Mutating a nanobody against a Rhizophagus Trm112p-domain protein

The target was a Trm112p-domain-containing protein from the fungus Rhizophagus, and the sequence used may cover just one domain of it.

Target sequence: MRLVTHNMLQCHVKGCNSNNFPLQLSDVEIEIQETDFNPKFLRNMLSKLEWNALVKTALEINITTLPNVLPNDLDEEFLKMLHRVLLETHIKQGQMICPNCNHTYPIKDGIPNMLLSETET

The binder was a 120-residue nanobody (VHH) that started as: QLQLVESGGGLVQAGGSLRLSCTASGFNYLAGWFRQGPGKEREFVASISADGNVKYYADSVKGRFTISRDNAKNTLYLQMNSLKSEDTAVYYCAAAKDIFPLISGRNPYWGKGTRVTVSS

Here is the predicted structure of the unmutated complex.
């Protein structure tokens, strides 16, 4: 699972309606997979990101290079750093924990399991 | 001054295992392993957070190598299983305060290296 995908995931346990995003990463194994740099794709994606959630999540995995506020000027160096964080950083194993209800979503072989039991829906 | 000392290198047959160790004079750094094979540039192998809860692996070693640390002993480990001839390299311990030096190899603190030779 890439960090761009994580930025889109929210807890959906029945009755969990606030403080349920972003999901907290725990005990993660991460793989760096190089991919071709595409600045046009990154520029189009930026308006769709939850930036504050991305910065918080990045800090959980020891990435301290993201600014707290998305800059107005998107130079190539910034886009290359963002490319590495969003598109080359793959969470392969571990779990995501809802900060509101503490429900745990496992990640296995890069696939987040967002399925809920009948009692949780 | 941060000092990093690797050990555990040697000669091993393909399919075999080795465990590398790195002792550090300091605590509370992220730590990792790089390697340099014959005629190759130094490449990322694995890195681990200071608390041990976040682990990073190169694609080429995922599932065969396991990084761990024992903070009580100031020691970083690399368990290498299912070794292949292409794993032959000098292995370097590294430390930094952020993860990207421990992926890119740009300006971490370096150890002296330990040699691993995998015979076919």
């Amino acid at each position: 699972m890439r960090l761009v995908t994580h930025n889109m995931l929210q807890c959906h346990v029945k009755g969990c309606n606030s403080n349920n995003f972003p999901l907290q990463l725990s005990d993660v194994e991460i793989e760096i997979q190089e991919t071709d740099f595409n600045p046009k794709f990154l520029r189009n994606m930026l308006s769709k990101l939850e930036w504050n959630a991305l910065v918080k999540t990045a800090l959980e995995i020891n990435i301290t290079t993201l600014p707290n506020v998305l800059p107005n000027d998107l130079d190539e160096e910034f886009l290359k750093m963002l490319h590495r964080v969003l598109l080359e950083t793959h969470i392969k194993q571990g779990q995501m924990i809802c900060p509101n209800c503490n429900h745990t979503y496992p990640i296995k072989d890069g696939i987040p399991n967002m399925l809920l039991s009948e009692t949780e829906t | 001054q941060l000092q990093l000392v690797e050990s555990g290198g040697g000669l091993v047959q393909a399919g075999g295992s080795l465990r590398l160790s790195c002792t550090a004079s300091g605590f509370n750094y992220l730590a990792g392993w790089f390697r340099q094979g014959p005629g190759k540039e130094r490449e990322f192998v694995a890195s681990i957070s200071a608390d041990g809860n976040v682990k990073y692996y190169a694609d080429s070693v995922k599932g065969r190598f396991t990084i761990s640390r024992d903070n009580a002993k100031n020691t970083l480990y690399l368990q290498m299983n299912s070794l292949k001839s292409e794993d032959t390299a000098v292995y370097y311990c590294a430390a930094a305060k952020d993860i990207f030096p421990l992926i890119s190899g740009r300006n971490p603190y370096w150890g002296k290296g330990t040699r691993v030779t995998v015979s076919s």

The site on the target included a mostly strand-like stretch from Leu25 to Ile32, where the acidic Asp27, Glu29 and Glu31 alternate with the nonpolar Val28, Ile30 and Ile32. It also took in the helical Glu60 and Ile61, a loop from Asn62 to Thr65, the helical Arg84 and Val85, and the strand residue Thr89. Residues are numbered sequentially along each chain, with no antibody numbering scheme.

Every structure and binding outcome described here was computed, and none was measured. Each mutant was compared with the parent, meaning the best design up to that point.

1. Tyr56→Ile in the binder was predicted to bind more weakly. The tyrosine had rested against target Ile30 and Ile32 while hydrogen-bonding to the backbone of target Ile61. With isoleucine, the nanobody could not be placed reliably on the target. Isoleucine is nonpolar but has neither the ring nor the hydroxyl, so hydrophobicity alone was apparently not enough. The parent stayed as it was.

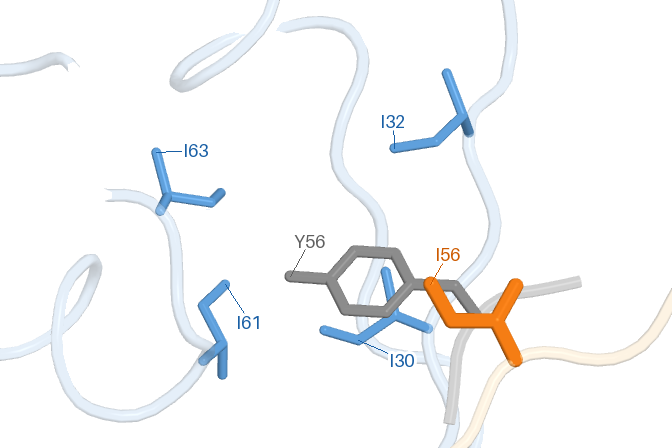
Binder Tyr56→Ile, with the old side chain in gray, the new one in orange, and target Ile30, Ile32, Ile61 and Ile63 in blue. In every panel, a dashed line is a polar contact in that particular model; the text follows the consensus of the predictions, so the two can differ.

2. Tyr56→Leu was also computed to be unfavorable. Again no dependable binding arrangement emerged to compare with tyrosine's contacts at target Ile30, Ile32 and Ile61. Leucine branches farther from the backbone than isoleucine, so the branch point was probably not the issue. Tyr56 was retained.

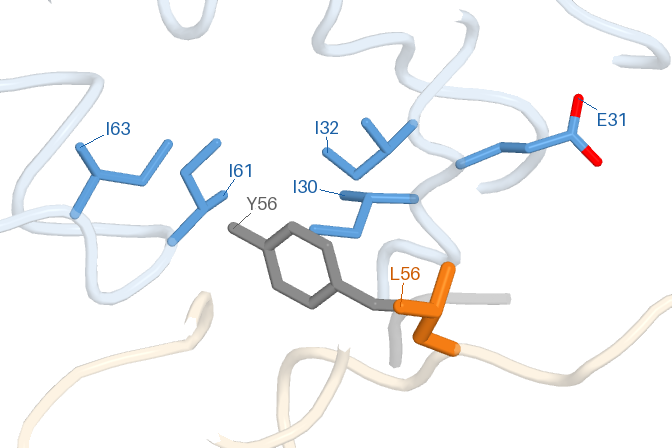
Binder Tyr56→Leu beside target Ile30, Glu31, Ile32, Ile61 and Ile63.

3. For Lys55→Arg, the predicted effect was positive. The binder's lysine had lain against target Glu29, with its backbone hydrogen-bonded to those of target Val28 and Ile30. Arginine preserved this and added salt bridges to target Asp27 and Glu29, plausibly because its broad guanidinium group reached the acids more easily. Binder Asn53 and Val54 also picked up contacts along the strand, although binder Tyr57 lost a backbone bond to target Ile32. This mutant became the parent.

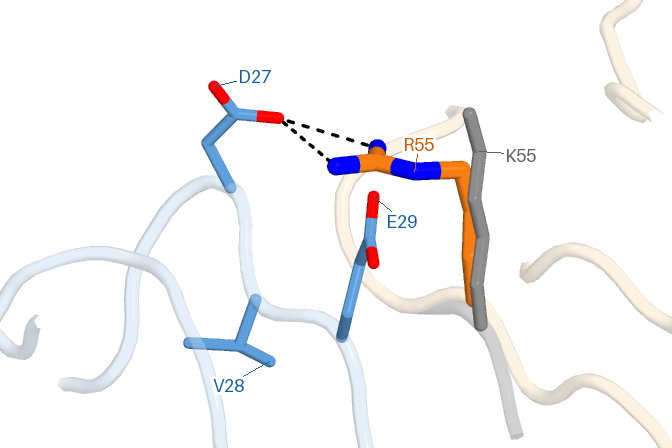
Binder Lys55→Arg with target Asp27, Val28 and Glu29.

4. Asn53→Lys was expected to hurt. The binder's asparagine had touched target Ser26, paired its backbone with target Asp27 and Val28, and offered a side-chain hydrogen bond to the Asp27 backbone. Lysine kept only the pairing with Val28, and binder Arg55 lost its salt bridge to Asp27. Even beside an acid, a short polar side chain seemed more useful here than another positive charge. The mutation was dropped.

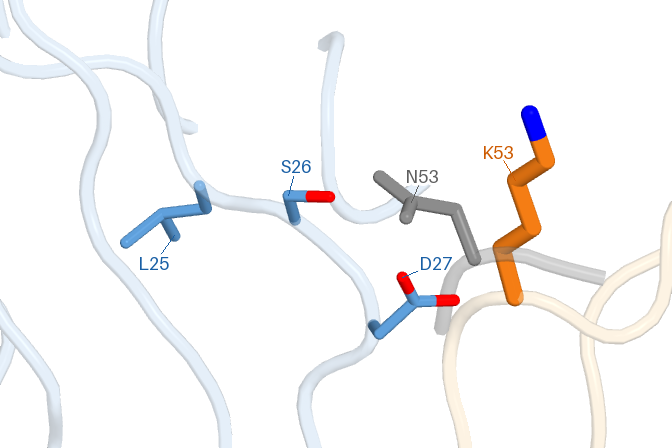
Binder Asn53→Lys near target Leu25, Ser26 and Asp27.

5. Phe100→Tyr was computed to be roughly neutral. The binder's phenylalanine had sat against target Ile63, Arg84 and Val85, and tyrosine stayed on Ile63 and Val85 while giving up Arg84. This patch appeared to accept either ring, with no evident benefit from the hydroxyl. The parent kept Phe100.

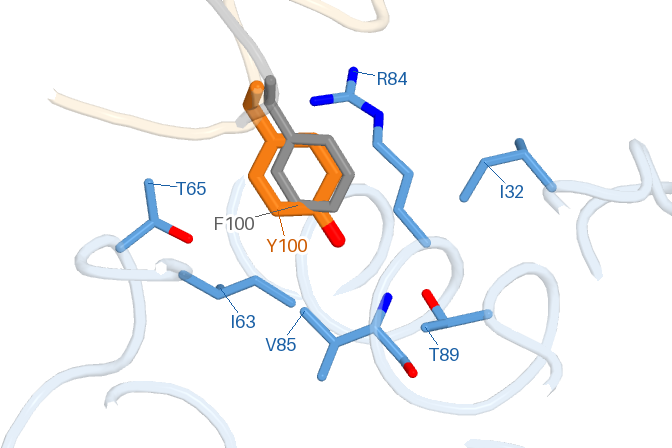
Binder Phe100→Tyr among target Ile32, Ile63, Thr65, Arg84, Val85 and Thr89.

6. The Val54→Tyr mutant was predicted to bind far more weakly. The binder's valine had nestled against target Val28, Ile30 and Ile61, whereas the mutant had no trustworthy placement. A large ring probably could not fit a nonpolar spot so close to the paired backbones. Valine stayed.

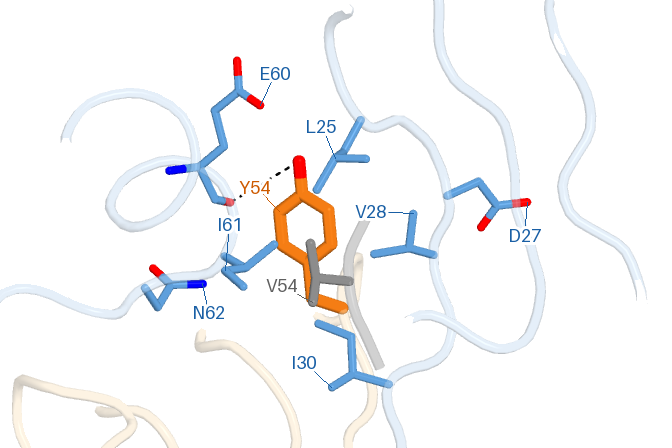
Binder Val54→Tyr with nearby target residues, including Val28, Ile30 and Ile61.

7. Ile99→Thr had a negative predicted effect. The binder's isoleucine had leaned on target Asn62 and shared a backbone hydrogen bond with it. Threonine kept that bond and added side-chain hydrogen bonds to the backbone of target Ile61 and Asn62, but lost the packing. Polar groups must shed water to bond with each other, so the new bonds may not have repaid the lost nonpolar contact. The parent was unchanged.

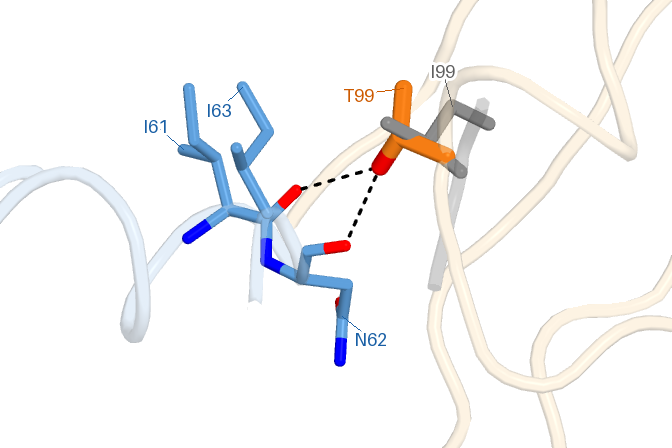
Binder Ile99→Thr next to target Ile61, Asn62 and Ile63.

8. Asn53→Trp was computed to be unfavorable. Tryptophan lay against target Asp27 and kept the backbone pairing with target Val28, but asparagine's hydrogen bonds to Asp27 and its contact with Ser26 disappeared. Binder Val54 also came away from target Ile30, and binder Lys62 lost a salt bridge to target Glu31. As with lysine, a larger residue seemed to disturb the fit along the strand, and it was not kept.

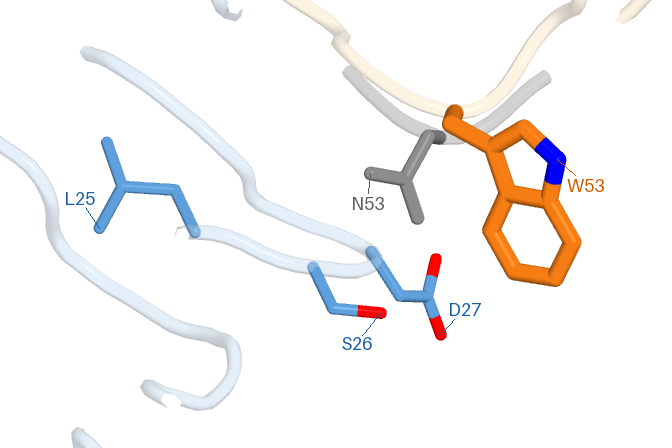
Binder Asn53→Trp alongside target Leu25, Ser26 and Asp27.

9. Val54→Leu was expected to hurt badly. Valine's contacts with target Val28, Ile30 and Ile61 gave way to a complex too uncertain to interpret. Leucine is also nonpolar and only one carbon larger, so together with the tyrosine result this suggested a tight limit on size or shape. The binder kept Val54.

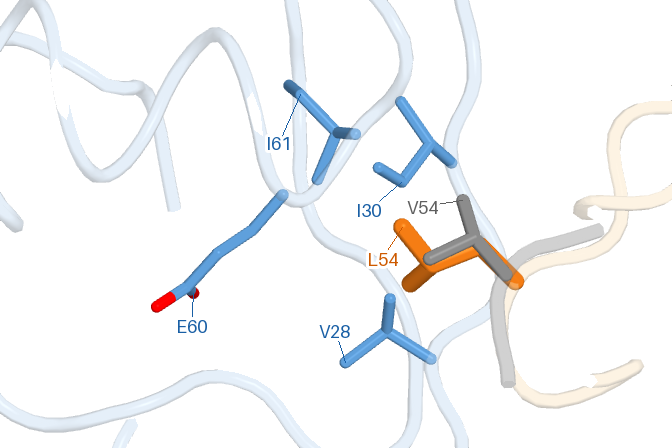
Binder Val54→Leu laid onto the parent's pose, with target Val28, Ile30, Glu60 and Ile61.

10. With Ser49→Thr, the nanobody was predicted to bind more weakly. Its serine had only grazed target Asn62, while threonine made fuller contact, and binder Tyr57 regained its backbone bond to target Ile32. These apparent gains did not explain the outcome. Ser49 remained in the parent.

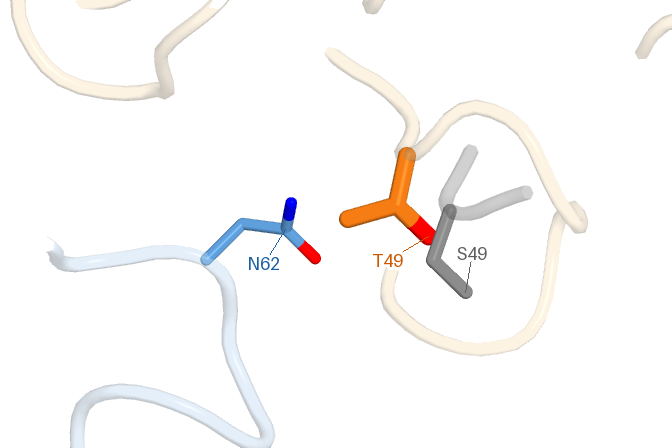
Binder Ser49→Thr and target Asn62.

11. The predicted effect of Asp98→Phe was strongly negative. The binder's aspartate had touched target Ile63 and hydrogen-bonded to both the backbone and side chain of target Thr64. With phenylalanine, no convincing complex was found. Its side chain cannot make those bonds, so the mutation likely removed a polar anchor on the loop while adding awkward bulk. It was discarded.

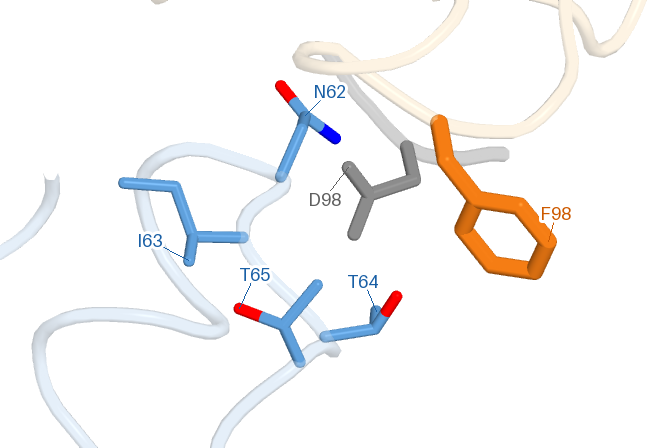
Binder Asp98→Phe by target Asn62, Ile63, Thr64 and Thr65.

12. Leu30→Thr in the binder was computed to be unfavorable. Leucine had pressed against target Asn62, which threonine scarcely reached, and binder Val54 lost its contact with target Ile30. The smaller, more polar side chain probably covered too little of the loop. The parent carried on unchanged.

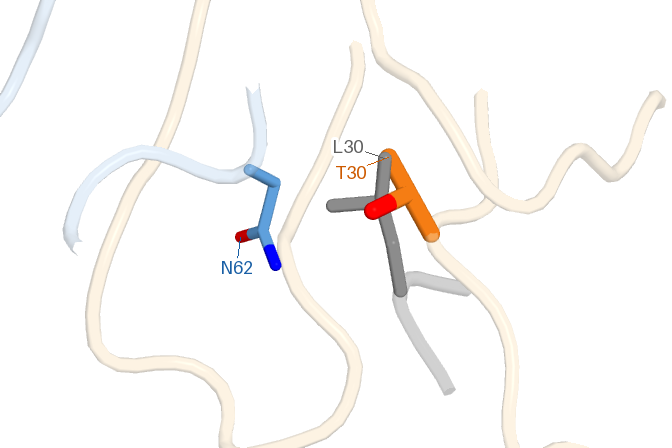
Binder Leu30→Thr near target Asn62.

13. Asn53→Asp was predicted to bind about as tightly as the parent. Aspartate has nearly the same shape as asparagine, and it reproduced the contact with target Ser26 and the hydrogen bonds with target Asp27 and Val28. It also put a negative charge near Asp27 at no clear net cost. Shape thus seemed to matter more than charge at this binder position, and Asn53 was left in place.

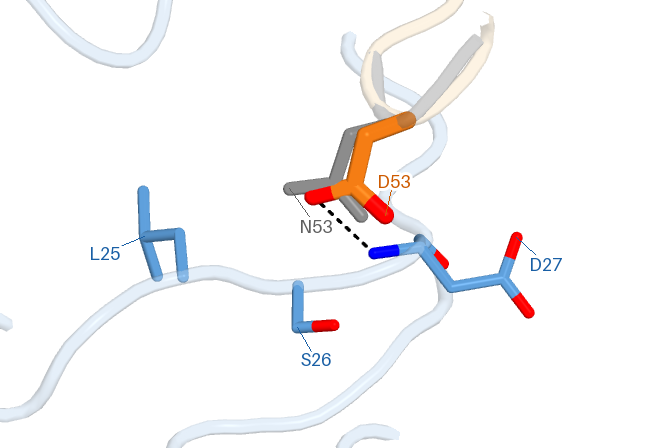
Binder Asn53→Asp with target Leu25, Ser26 and Asp27.

14. Leu30→Ala was expected to hurt. Where the binder's leucine had rested on target Asn62, alanine's methyl group made only glancing contact. Alanine adds no polar group, so lost nonpolar bulk was the simplest explanation for both this and the threonine result. The mutation was not carried forward.

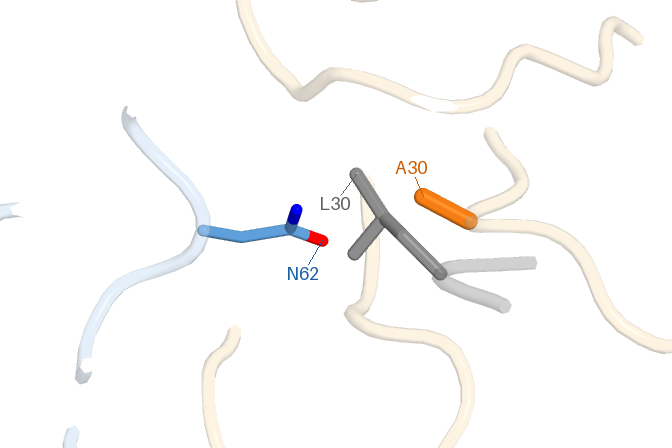
Binder Leu30→Ala beside target Asn62.

15. The Leu30→Ile mutant was predicted to bind far more tightly. Isoleucine lay against target Asn62, as leucine had, and the differences appeared elsewhere. The backbone of binder Ala50 gained a hydrogen bond to Asn62. Binder Tyr56 gained contact with target Glu31 but lost its bond to the target Ile61 backbone, and binder Arg55 no longer rested on target Glu29. The same bulk in a different shape may have seated the loop better, though the contacts did not account for so large a gain. This became the parent, carrying both Ile30 and Arg55.

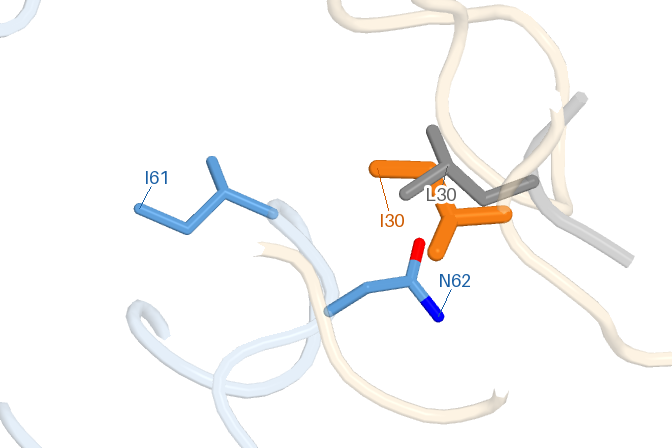
Binder Leu30→Ile with target Ile61 and Asn62.

16. Phe100→Val was computed to be highly unfavorable. The binder's ring had spanned target Ile63, Arg84 and Val85, while valine made no lasting contact with the target. Binder Arg55 and Tyr56 gained interactions, but Ala50, Asn53 and Val54 lost some. Since tyrosine had been tolerated, valine was probably too short to stand in for an aromatic ring. Phe100 stayed.

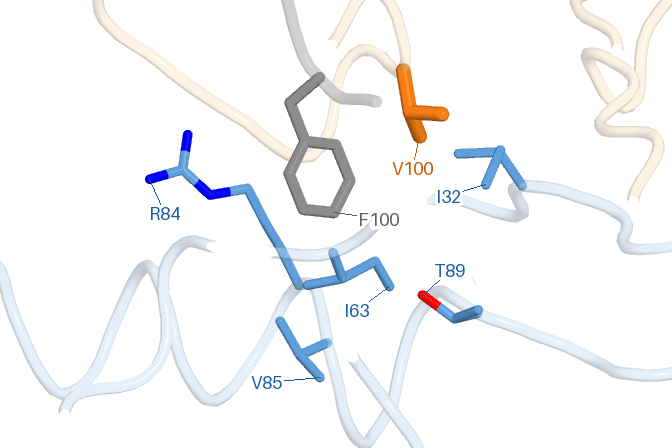
Binder Phe100→Val with target Ile32, Ile63, Arg84, Val85 and Thr89.

17. Tyr56→Phe had a large negative predicted effect. The binder's tyrosine had lain across target Ile30, Glu31 and Ile32, and without its hydroxyl the nanobody's position became uncertain. This implied that the hydroxyl mattered, but its hydrogen bond to target Ile61 was already absent in this parent, so the contacts did not show why. Tyrosine was kept.

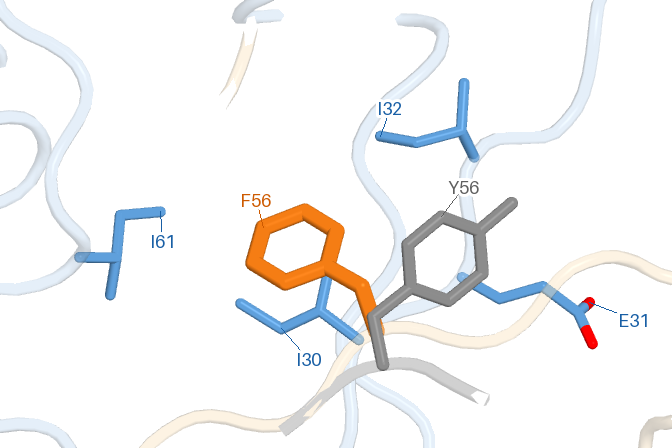
Binder Tyr56→Phe next to target Ile30, Glu31, Ile32 and Ile61.

18. Asp51→Asn was computed to be favorable. Both binder side chains only brushed target Glu60, so no new contact explained the change. One possibility is that a neutral amide relieved repulsion from Glu60, since charges act on each other without touching. The mutation was kept.

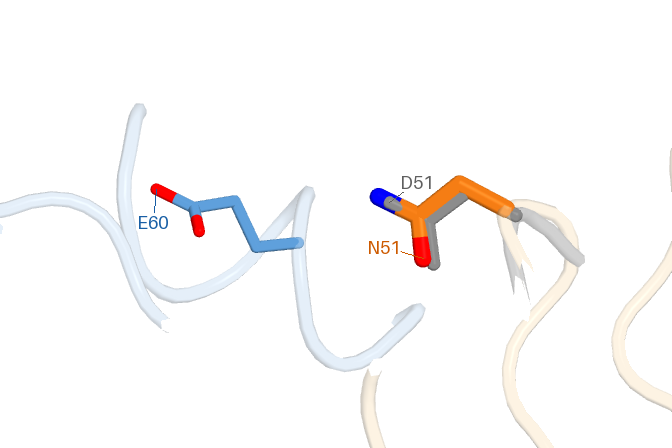
Binder Asp51→Asn and target Glu60.

The best design overall was Leu30→Ile + Asp51→Asn + Lys55→Arg. It was predicted to bind far more tightly than the starting nanobody, and its interface was modelled with confidence.

Final sequence: QLQLVESGGGLVQAGGSLRLSCTASGFNYIAGWFRQGPGKEREFVASISANGNVRYYADSVKGRFTISRDNAKNTLYLQMNSLKSEDTAVYYCAAAKDIFPLISGRNPYWGKGTRVTVSS

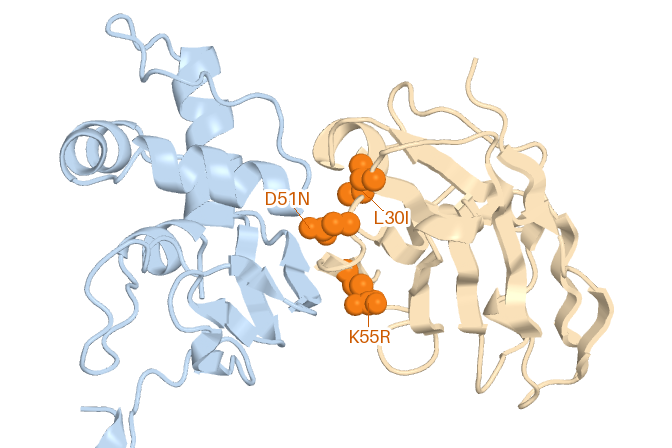
The whole final complex, with the target in pale blue, the binder in pale orange, and the side chains of Leu30→Ile + Asp51→Asn + Lys55→Arg as orange spheres.

The predictions favored a binder that paired its backbone with target Asp27, Val28 and Ile30 through positions 53 and 55. Binder position 53 suited a short polar residue, either asparagine or aspartate. Position 55 did better with arginine than lysine, and its salt bridge to target Asp27 was present in the final model, as was one from binder Lys62 to target Glu31. Binder Val54 and Tyr56 covered the strand's nonpolar side chains, and neither tolerated any replacement tried.

Around the target loop, the predictions favored isoleucine at binder positions 30 and 99, both against target Asn62, and aspartate at 98 to hydrogen-bond with target Thr64. They also preferred an aromatic ring at binder position 100, over target Ile63 and the nearby helix, and neutral asparagine over aspartate at 51, near target Glu60.

The changes to avoid in the binder were extra bulk at 49, 53 or 54, smaller side chains at 30, 99 or 100, a nonpolar ring at 98, and the loss of tyrosine at 56. Chemical similarity was a poor guide on this surface, where one added carbon, one moved branch or one missing hydroxyl was enough to change predicted binding greatly.